The target is the plasmid maintenance system antidote protein, XRE family, from Geovibrionaceae.

Target sequence: MFDRSKITRELSHPGEILKDIYIADTPGLTQQKLAYALGVSFRTINQICNKHRGVTPEVAVRLAKYFNTSPELWLNLQMSYDLQKAERTVDVSNIKPMAV

Starting nanobody (both chains are numbered sequentially): QVQLQESGGGLVQPGGSLRLSCAASGDFDDFFRYGWYRQAPGHQRELVAVKIDGRAERYTESVKGRFTISRDNARKMVYLQMNSLKPEDTAVYYCNAYLTYRTGGILGIREYWGQGTQVTVSS

Predicted starting complex, target first:
């Protein structure tokens, strides 16, 4: 049985994983060098790393190729983060469940 | 809730060995990334060793060949084997892990830190 209420802590944004694991664990890699290697703007990478921009499917494919991951890694991290945030901020108290 | 707890620290003579353990307890799926950091008085916390699945282990230069990171998936344990210890290795050692959560097939990740264990290398 799924129960998201048991996840009381903020899940990591994919930008945190990109910045603090993949970039940080790769010697000599900077956000600017990564942006160049991926063929995207520095602003795109910087905003993702600072959690101001989400990872799109296009960026996920590029990250996956560069870091030898699946694209699904990045998209699942984005979905998990967004869903947890929505569940904590969206008011559903006026929505009645369908009777079964 | 998830908790990381280090053990195995202590006082040891130069040239000696210690094995640090980090027990991960609570409701989580698996390790995504795990590692050890250390902090000596007056210094910033520094990476000692890190492992992410599918990539080679990484060690800070000063410990290469002397320290080995490993894990036990069944027991949810991470280890740091420290051999040929030097006074420069004296520090508080912290376990760090990114743990996965899978709920309805959706992957989530969260970072955790232990409280630290003291390692002192002195004659």
């Amino acid at each position: 049985m799924f129960d998201r209420s048991k996840i009381t802590r903020e899940l990591s944004h994919p930008g945190e994983i990109l910045k603090d694991i993949y970039i940080a664990d790769t010697p000599g890699l900077t956000q600017q060098k990564l942006a160049y290697a991926l063929g995207v703007s520095f602003r795109t990478i910087n905003q993702i790393c600072n959690k101001h921009r989400g990872v799109t499917p296009e960026v996920a494919v590029r990250l996956a190729k560069y870091f030898n991951t699946s694209p699904e890694l990045w998209l699942n991290l984005q979905m998990s983060y967004d869903l947890q945030k929505a569940e904590r901020t969206v008011d559903v108290s006026n929505i009645k469940p369908m009777a079964v | 809730q998830v908790q990381l707890q280090e053990s195995g620290g202590g006082l040891v003579q130069p040239g000696g060995s210690l094995r640090l353990s980090c027990a991960a307890s609570g409701d989580f799926d698996d390790f995504f990334r795990y590692g050890w950091y250390r902090q000596a008085p007056g210094h910033q916390r520094e990476l000692v060793a890190v492992k992410i699945d599918g990539r080679a282990e990484r060690y800070t230069e000063s410990v290469k060949g002397r320290f080995t990171i490993s894990r036990d998936n069944a027991r949810k344990m991470v280890y740091l084997q420290m051999n040929s210890l030097k006074p420069e290795d004296t520090a508080v050692y912290y376990c760090n892990a990114y743990l996965t959560y899978r709920t309805g097939g959706i992957l989530g990740i969260r970072e955790y830190w232990g409280q630290g264990t003291q390692v002192t290398v002195s004659s």

All structures are predicted, and each effect comes from comparing modelled interfaces rather than from measurement.

## Step 1: Y98D/Y101F

Both swaps fall in the nanobody's CDR3, where Tyr98 rests against target Ile17 and Ile21, and Tyr101 grazes target Leu11. The variant ranks far lower than the starting design, which remains the template. No reliable pose emerges. A carboxylate facing two isoleucines is the likelier culprit, though the swaps are not separated.

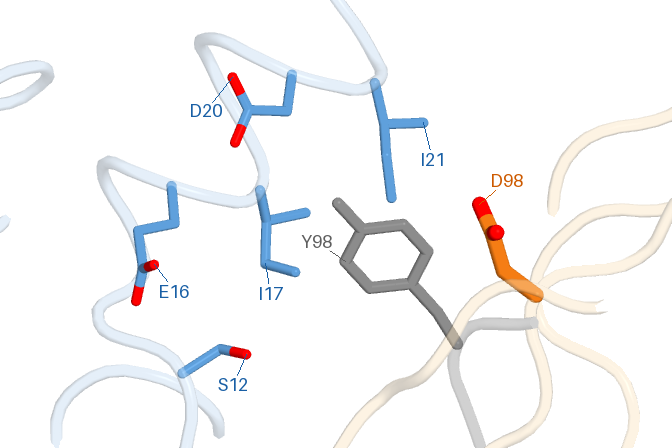
Y98D near target Glu16, Ile17 and Ile21, with the old side chain gray, the new one orange and target residues blue. The close-ups each come from a single predicted structure, whose polar contacts are dashed; the description keeps to bonds found in a majority of the models.

## Step 2: I109L

Ile109 in CDR3 lies against target Ile17 and Leu77, and its backbone hydrogen-bonds to target Ser12. The swap is computed to be favorable and enters the template. Leucine keeps all these contacts, while nanobody Tyr98 gains a hydrogen bond to target Glu16. Moving the side chain's branch point may let the loop settle better.

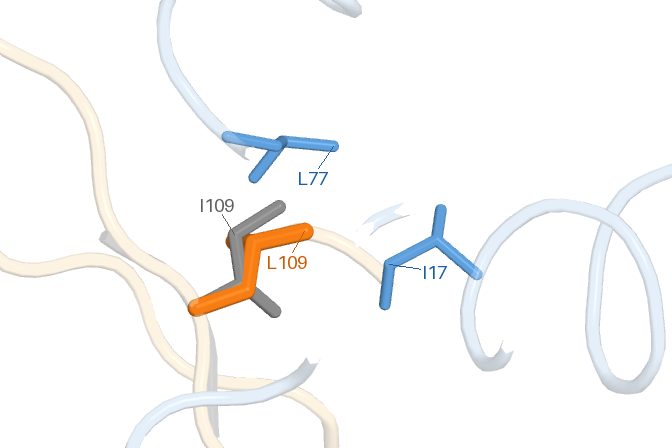
I109L beside target Ile17 and Leu77.

## Step 3: R33T/R102S/L109E

Arg33 in CDR1 touches target Ile21 and forms a salt bridge with Asp25. Arg102 only brushes target Phe2, and Leu109 covers target Ile17 and Leu77. The predicted effect is strongly negative, so the template stands. The complex cannot be placed with confidence; removing a salt bridge and putting charge on a hydrophobic patch could both contribute.

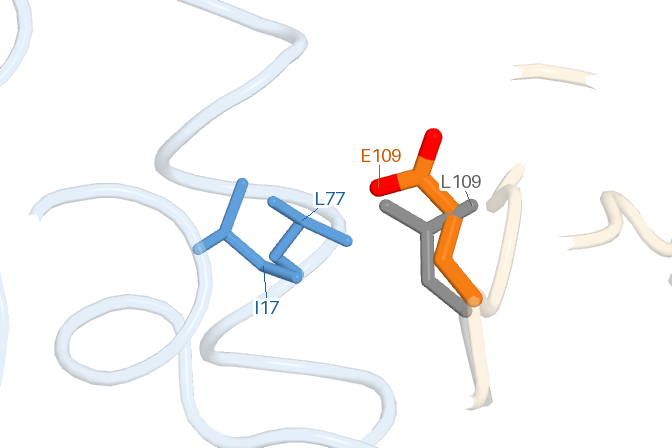
L109E beside target Ile17 and Leu77, with the variant overlaid on the earlier pose.

## Step 4: R33N/I106L

Arg33 pairs with target Asp25, while Ile106 in CDR3 sits on target Met79 and Ser80. The modelled interaction gets stronger, and both swaps are carried forward. Asn33 hardly reaches target Ile21, and Leu106 keeps Met79. Nanobody Arg55 now forms a salt bridge with target Asp25, perhaps compensating for the lost arginine. Neither swap can be credited alone.

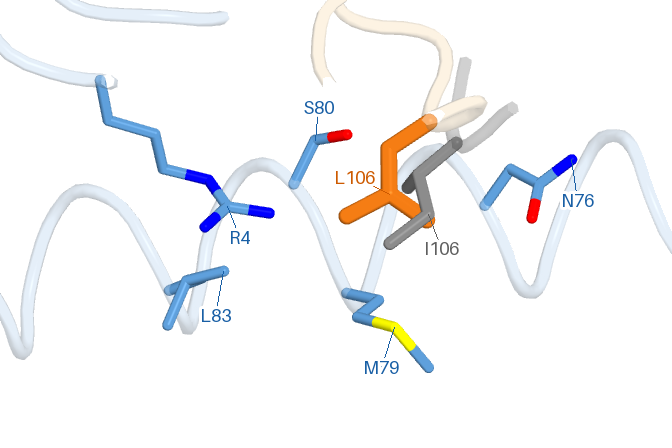
I106L among target Arg4, Asn76, Met79, Ser80 and Leu83.

## Step 5: Y98H/L107N

Tyr98 hydrogen-bonds to target Glu16 and covers Ile17 and Ile21. Leu107, also in CDR3, contacts target Leu77 and makes a backbone hydrogen bond to Ser80. This pair ranks much worse and is dropped. There is no dependable pose to inspect, but both replacements are more polar, which probably suits these nonpolar surfaces poorly.

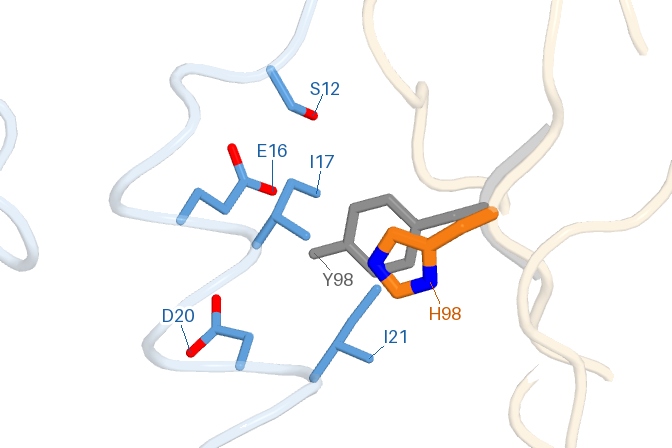
Y98H near target Glu16, Ile17 and Ile21, with the variant overlaid on the earlier pose.

## Step 6: R58T/Y101F/R110Y

Arg58 in CDR2 forms a salt bridge with target Asp25 and hydrogen-bonds to the Ala24 backbone. Tyr101 skims target Leu11, while Arg110 lies along target Arg9 and bonds to the Glu10 backbone. Together the swaps are computed to be highly unfavorable, and none is kept. The pose becomes uncertain. Threonine cannot reproduce arginine's reach or charge, which may be part of the cost.

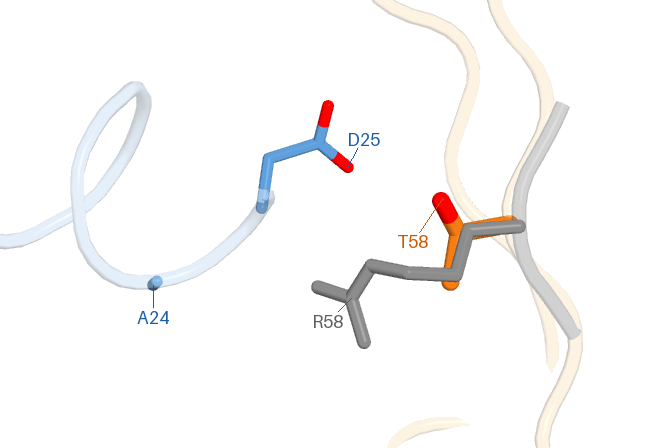
R58T near target Ala24 and Asp25, with the variant overlaid on the earlier pose.

## Step 7: F32L/L109I

Phe32 in CDR1 spans target Ile21, Tyr22 and Leu73; Leu109 contacts target Ser12, Ile17 and Leu77. The modelled interaction gets much weaker, leaving the template unchanged. Leu32 retains only Leu73, and Ile109 only Leu77, without the Ser12 hydrogen bonds. Isoleucine made those bonds in the starting design, so their loss probably reflects this combination.

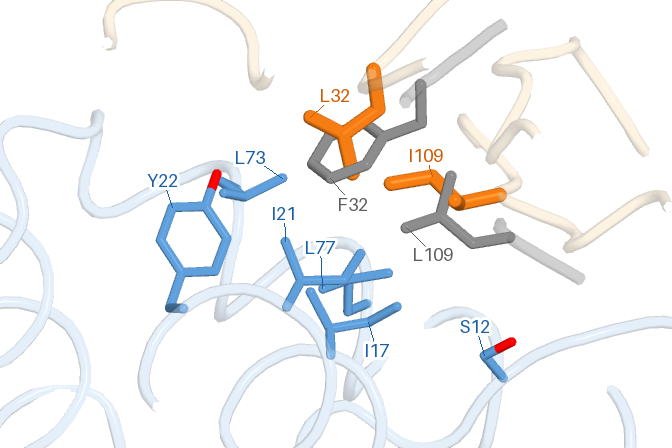
F32L/L109I with target Ser12, Ile17, Ile21, Tyr22, Leu73 and Leu77.

## Step 8: N33R/T103V/L109V

Asn33 has only a glancing contact with target Ile21. In CDR3, Thr103 started out against target Phe2, and Leu109 meets target Ser12, Ile17 and Leu77. The variant ranks higher and becomes the template. Arg33 recovers its Asp25 salt bridge, Val103 settles on target Ile7 and Leu11, and Val109 keeps Ile17 and a backbone bond to Ser12. Nanobody Gly54 also gains a backbone bond to target Asn68. Restored charge pairing and new hydrophobic contact are both plausible contributors.

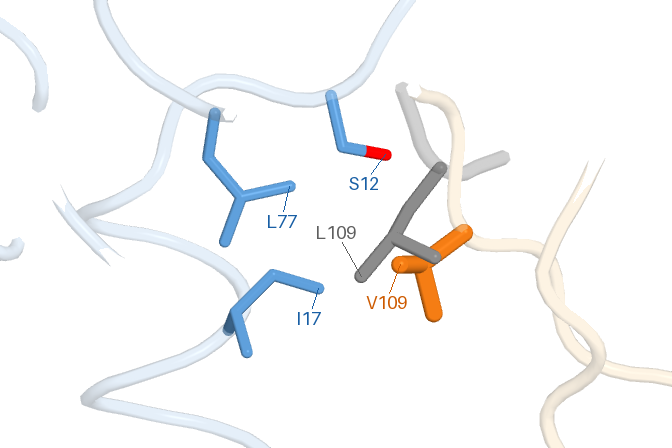
L109V beside target Ser12, Ile17 and Leu77.

## Step 9: A56P

Ala56 in CDR2 has no persistent contact with the target. The predicted effect is neutral, and the template keeps alanine. Proline makes no lasting contact either, and the loop apparently tolerates its rigidity.

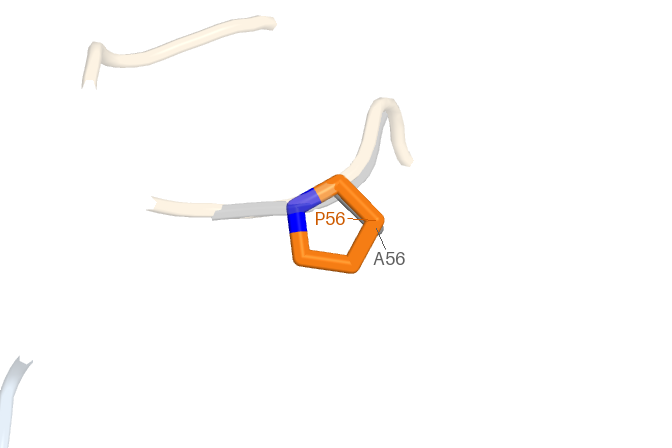
A56P, with no target residue close enough to draw.

## Step 10: I52T/Y101L

Ile52 in CDR2 leans on target Tyr22, and Tyr101 now covers target Arg9 and Leu11. The pair ranks lower and is set aside. The pose shifts: Thr52 meets target Ile21, Leu101 scarcely touches Leu11, and the bond from Gly54 to target Asn68 disappears. The smaller side chains may support the earlier arrangement less well.

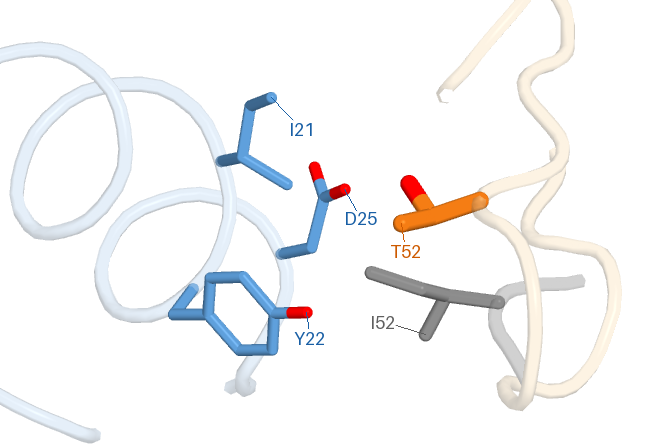
I52T near target Ile21, Tyr22 and Asp25.

## Step 11: G54N

Gly54 in CDR2 hydrogen-bonds through its backbone to target Asn68. This swap is computed to be unfavorable, so glycine stays. Asn54 loses the bond and only grazes Asn68, suggesting that the close approach depends on glycine's small size or flexibility.

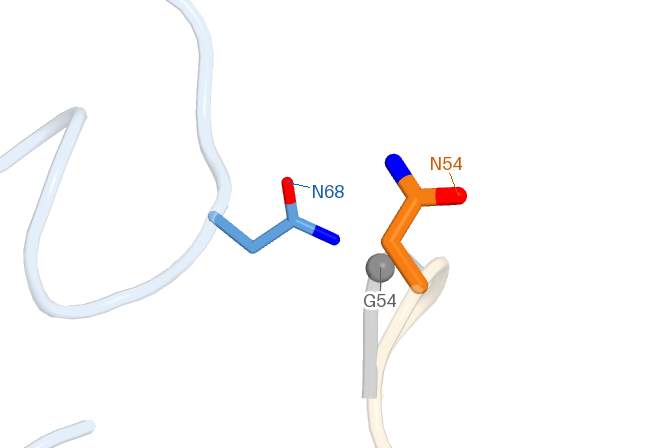
G54N beside target Asn68.

## Step 12: I52T/Y101I/V103L

Ile52 contacts target Tyr22, Tyr101 contacts target Arg9 and Leu11, and Val103 contacts target Ile7 and Leu11. The modelled interaction gets weaker, and the template holds. Ile101 takes up Ile7 and Leu11, while Leu103 reaches Ile7 and target Ser80. Thr52 again trades Tyr22 for Ile21, and the Asn68 bond again goes. That repetition casts suspicion on I52T without isolating it.

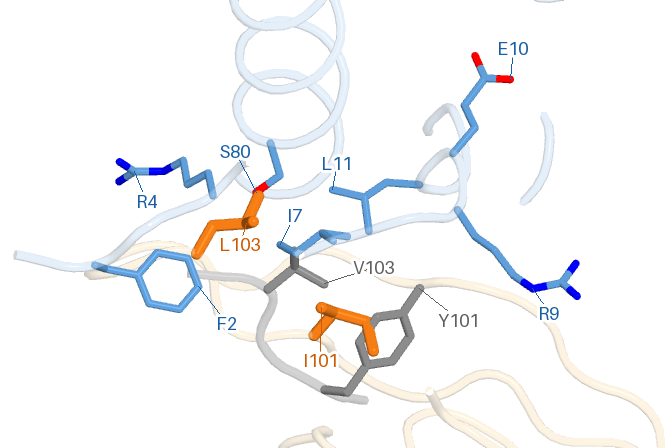
Y101I/V103L among target Phe2, Arg4, Ile7, Arg9, Leu11 and Ser80.

## Step 13: F32L/Y101F

Phe32 touches target Ile17, Ile21, Tyr22 and Leu73, while Tyr101 lies on target Arg9 and Leu11. The variant ranks about level with the template and does not replace it. Leu32 keeps only Leu73, and Phe101 only Leu11. Nanobody Ile52 picks up target Ile21 and Asp25, possibly offsetting the losses. The Tyr101 hydroxyl seems dispensable here.

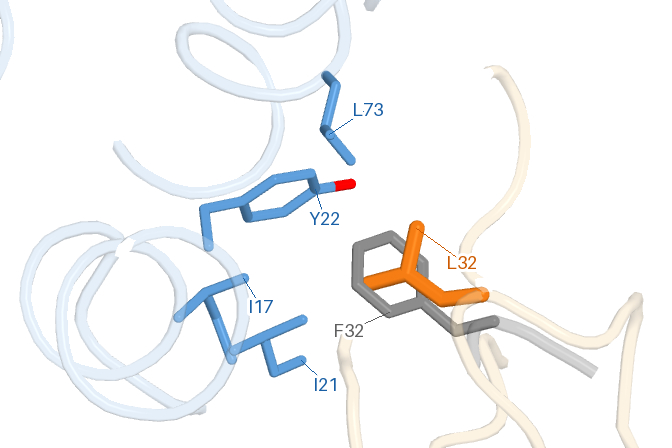
F32L with target Ile17, Ile21, Tyr22 and Leu73.

## Step 14: D30G/F32L/V103P

Asp30 in CDR1 makes no stable target contact, Phe32 fills the patch around target Ile21, and Val103 touches target Ile7 and Leu11. The predicted effect is negligible, and nothing is carried forward. Gly30 stays clear of the target, Leu32 holds Leu73, and Pro103 holds Ile7. Nanobody Tyr101 loses its packing, yet Ile52 again gains target Ile21 and Asp25, which may help compensate.

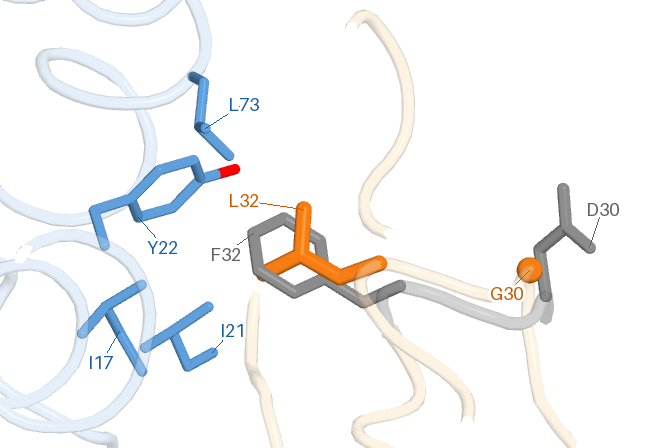
D30G/F32L with target Ile17, Ile21, Tyr22 and Leu73.

## Step 15: G108A/E111K

In CDR3, Gly108 just brushes target Leu11, and Glu111 has no regular partner. This variant ranks far worse and is discarded. Ala108 presses on Leu11, and Lys111 only skims target Ser12 and Glu16. The pose shifts, costing CDR2 its contacts with target Tyr22 and Asn68. The added methyl may crowd the loop, but the charge reversal could also be responsible.

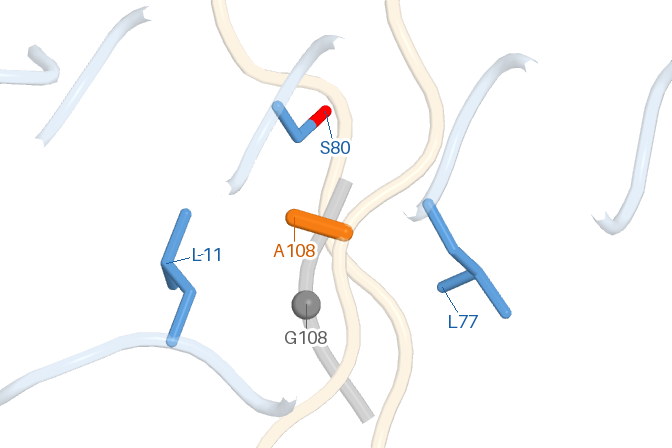
G108A near target Leu11, Leu77 and Ser80.

## Step 16: I52Y/L106T

Ile52 rests on target Tyr22, and Leu106 now nestles among target Arg4, Leu11, Ser80, Leu83 and Gln84. The predicted effect is sharply negative, so the template is retained. Tyr52 spreads over target Ile21, Tyr22 and Asp25, while Thr106 touches Met79 and hydrogen-bonds to Ser80. These gains probably cannot repay the loss of leucine's packing and the Asn68 bond, though either swap could be at fault.

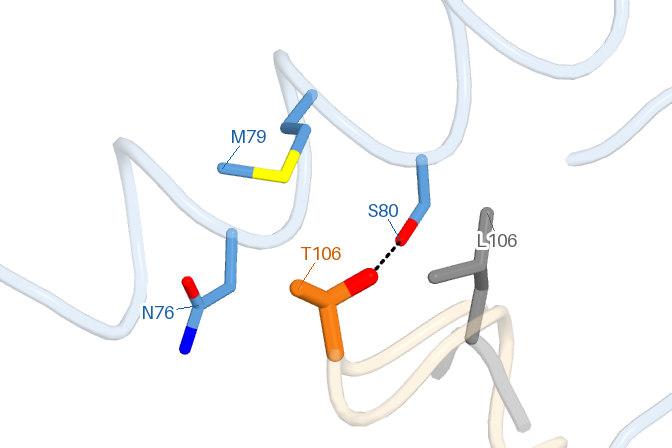
L106T near target Asn76, Met79 and Ser80, with the old binder overlaid on the new pose.

## Step 17: F32V

Phe32 bridges target Ile17, Ile21, Tyr22 and Leu73. With valine the design ranks lower, and phenylalanine stays. Val32 reaches only Tyr22. It is probably too short for Leu73, which leucine still touched in every variant carrying it.

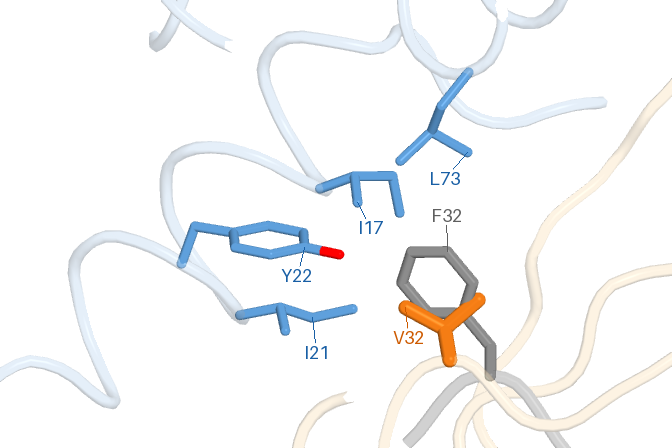
F32V with target Ile17, Ile21, Tyr22 and Leu73.

## What the target wants

The best design comes from step 8. It differs from the start by T103V/I106L/I109V, ranks far higher and has a confidently predicted interface.

Final sequence: QVQLQESGGGLVQPGGSLRLSCAASGDFDDFFRYGWYRQAPGHQRELVAVKIDGRAERYTESVKGRFTISRDNARKMVYLQMNSLKPEDTAVYYCNAYLTYRVGGLLGVREYWGQGTQVTVSS

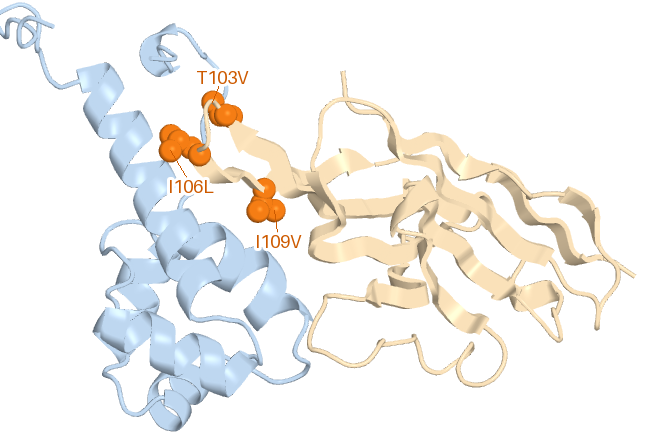
The final complex, with the target pale blue, the nanobody pale orange and side chains that differ from the start as orange spheres.

The predictions favor hydrophobic coverage of the target's helices around Ile17, Ile21, Tyr22, Leu73 and Leu77. Nanobody Phe32, Ile52, Tyr98, Leu107 and an aliphatic residue at 109 supply it. Leucine can sometimes stand in at 32, whereas valine falls short. Nonpolar Val103 and Leu106 extend the interface to target Ile7, Leu11 and Leu83, with an aromatic residue at 101 alongside.

Among polar contacts, they favor arginines near target Asp25, provided here by nanobody positions 33 and 58, although a neighbor can apparently cover for Arg33. They also favor backbone hydrogen bonds from nanobody Gly54 to target Asn68, Leu107 to Ser80 and Val109 to Ser12.

The predictions argue against replacing Gly54 with asparagine and, less firmly because the swaps came in groups, against putting polar or charged replacements at 52, 98, 106, 107 or 109, shortening Arg58, or combining G108A with E111K.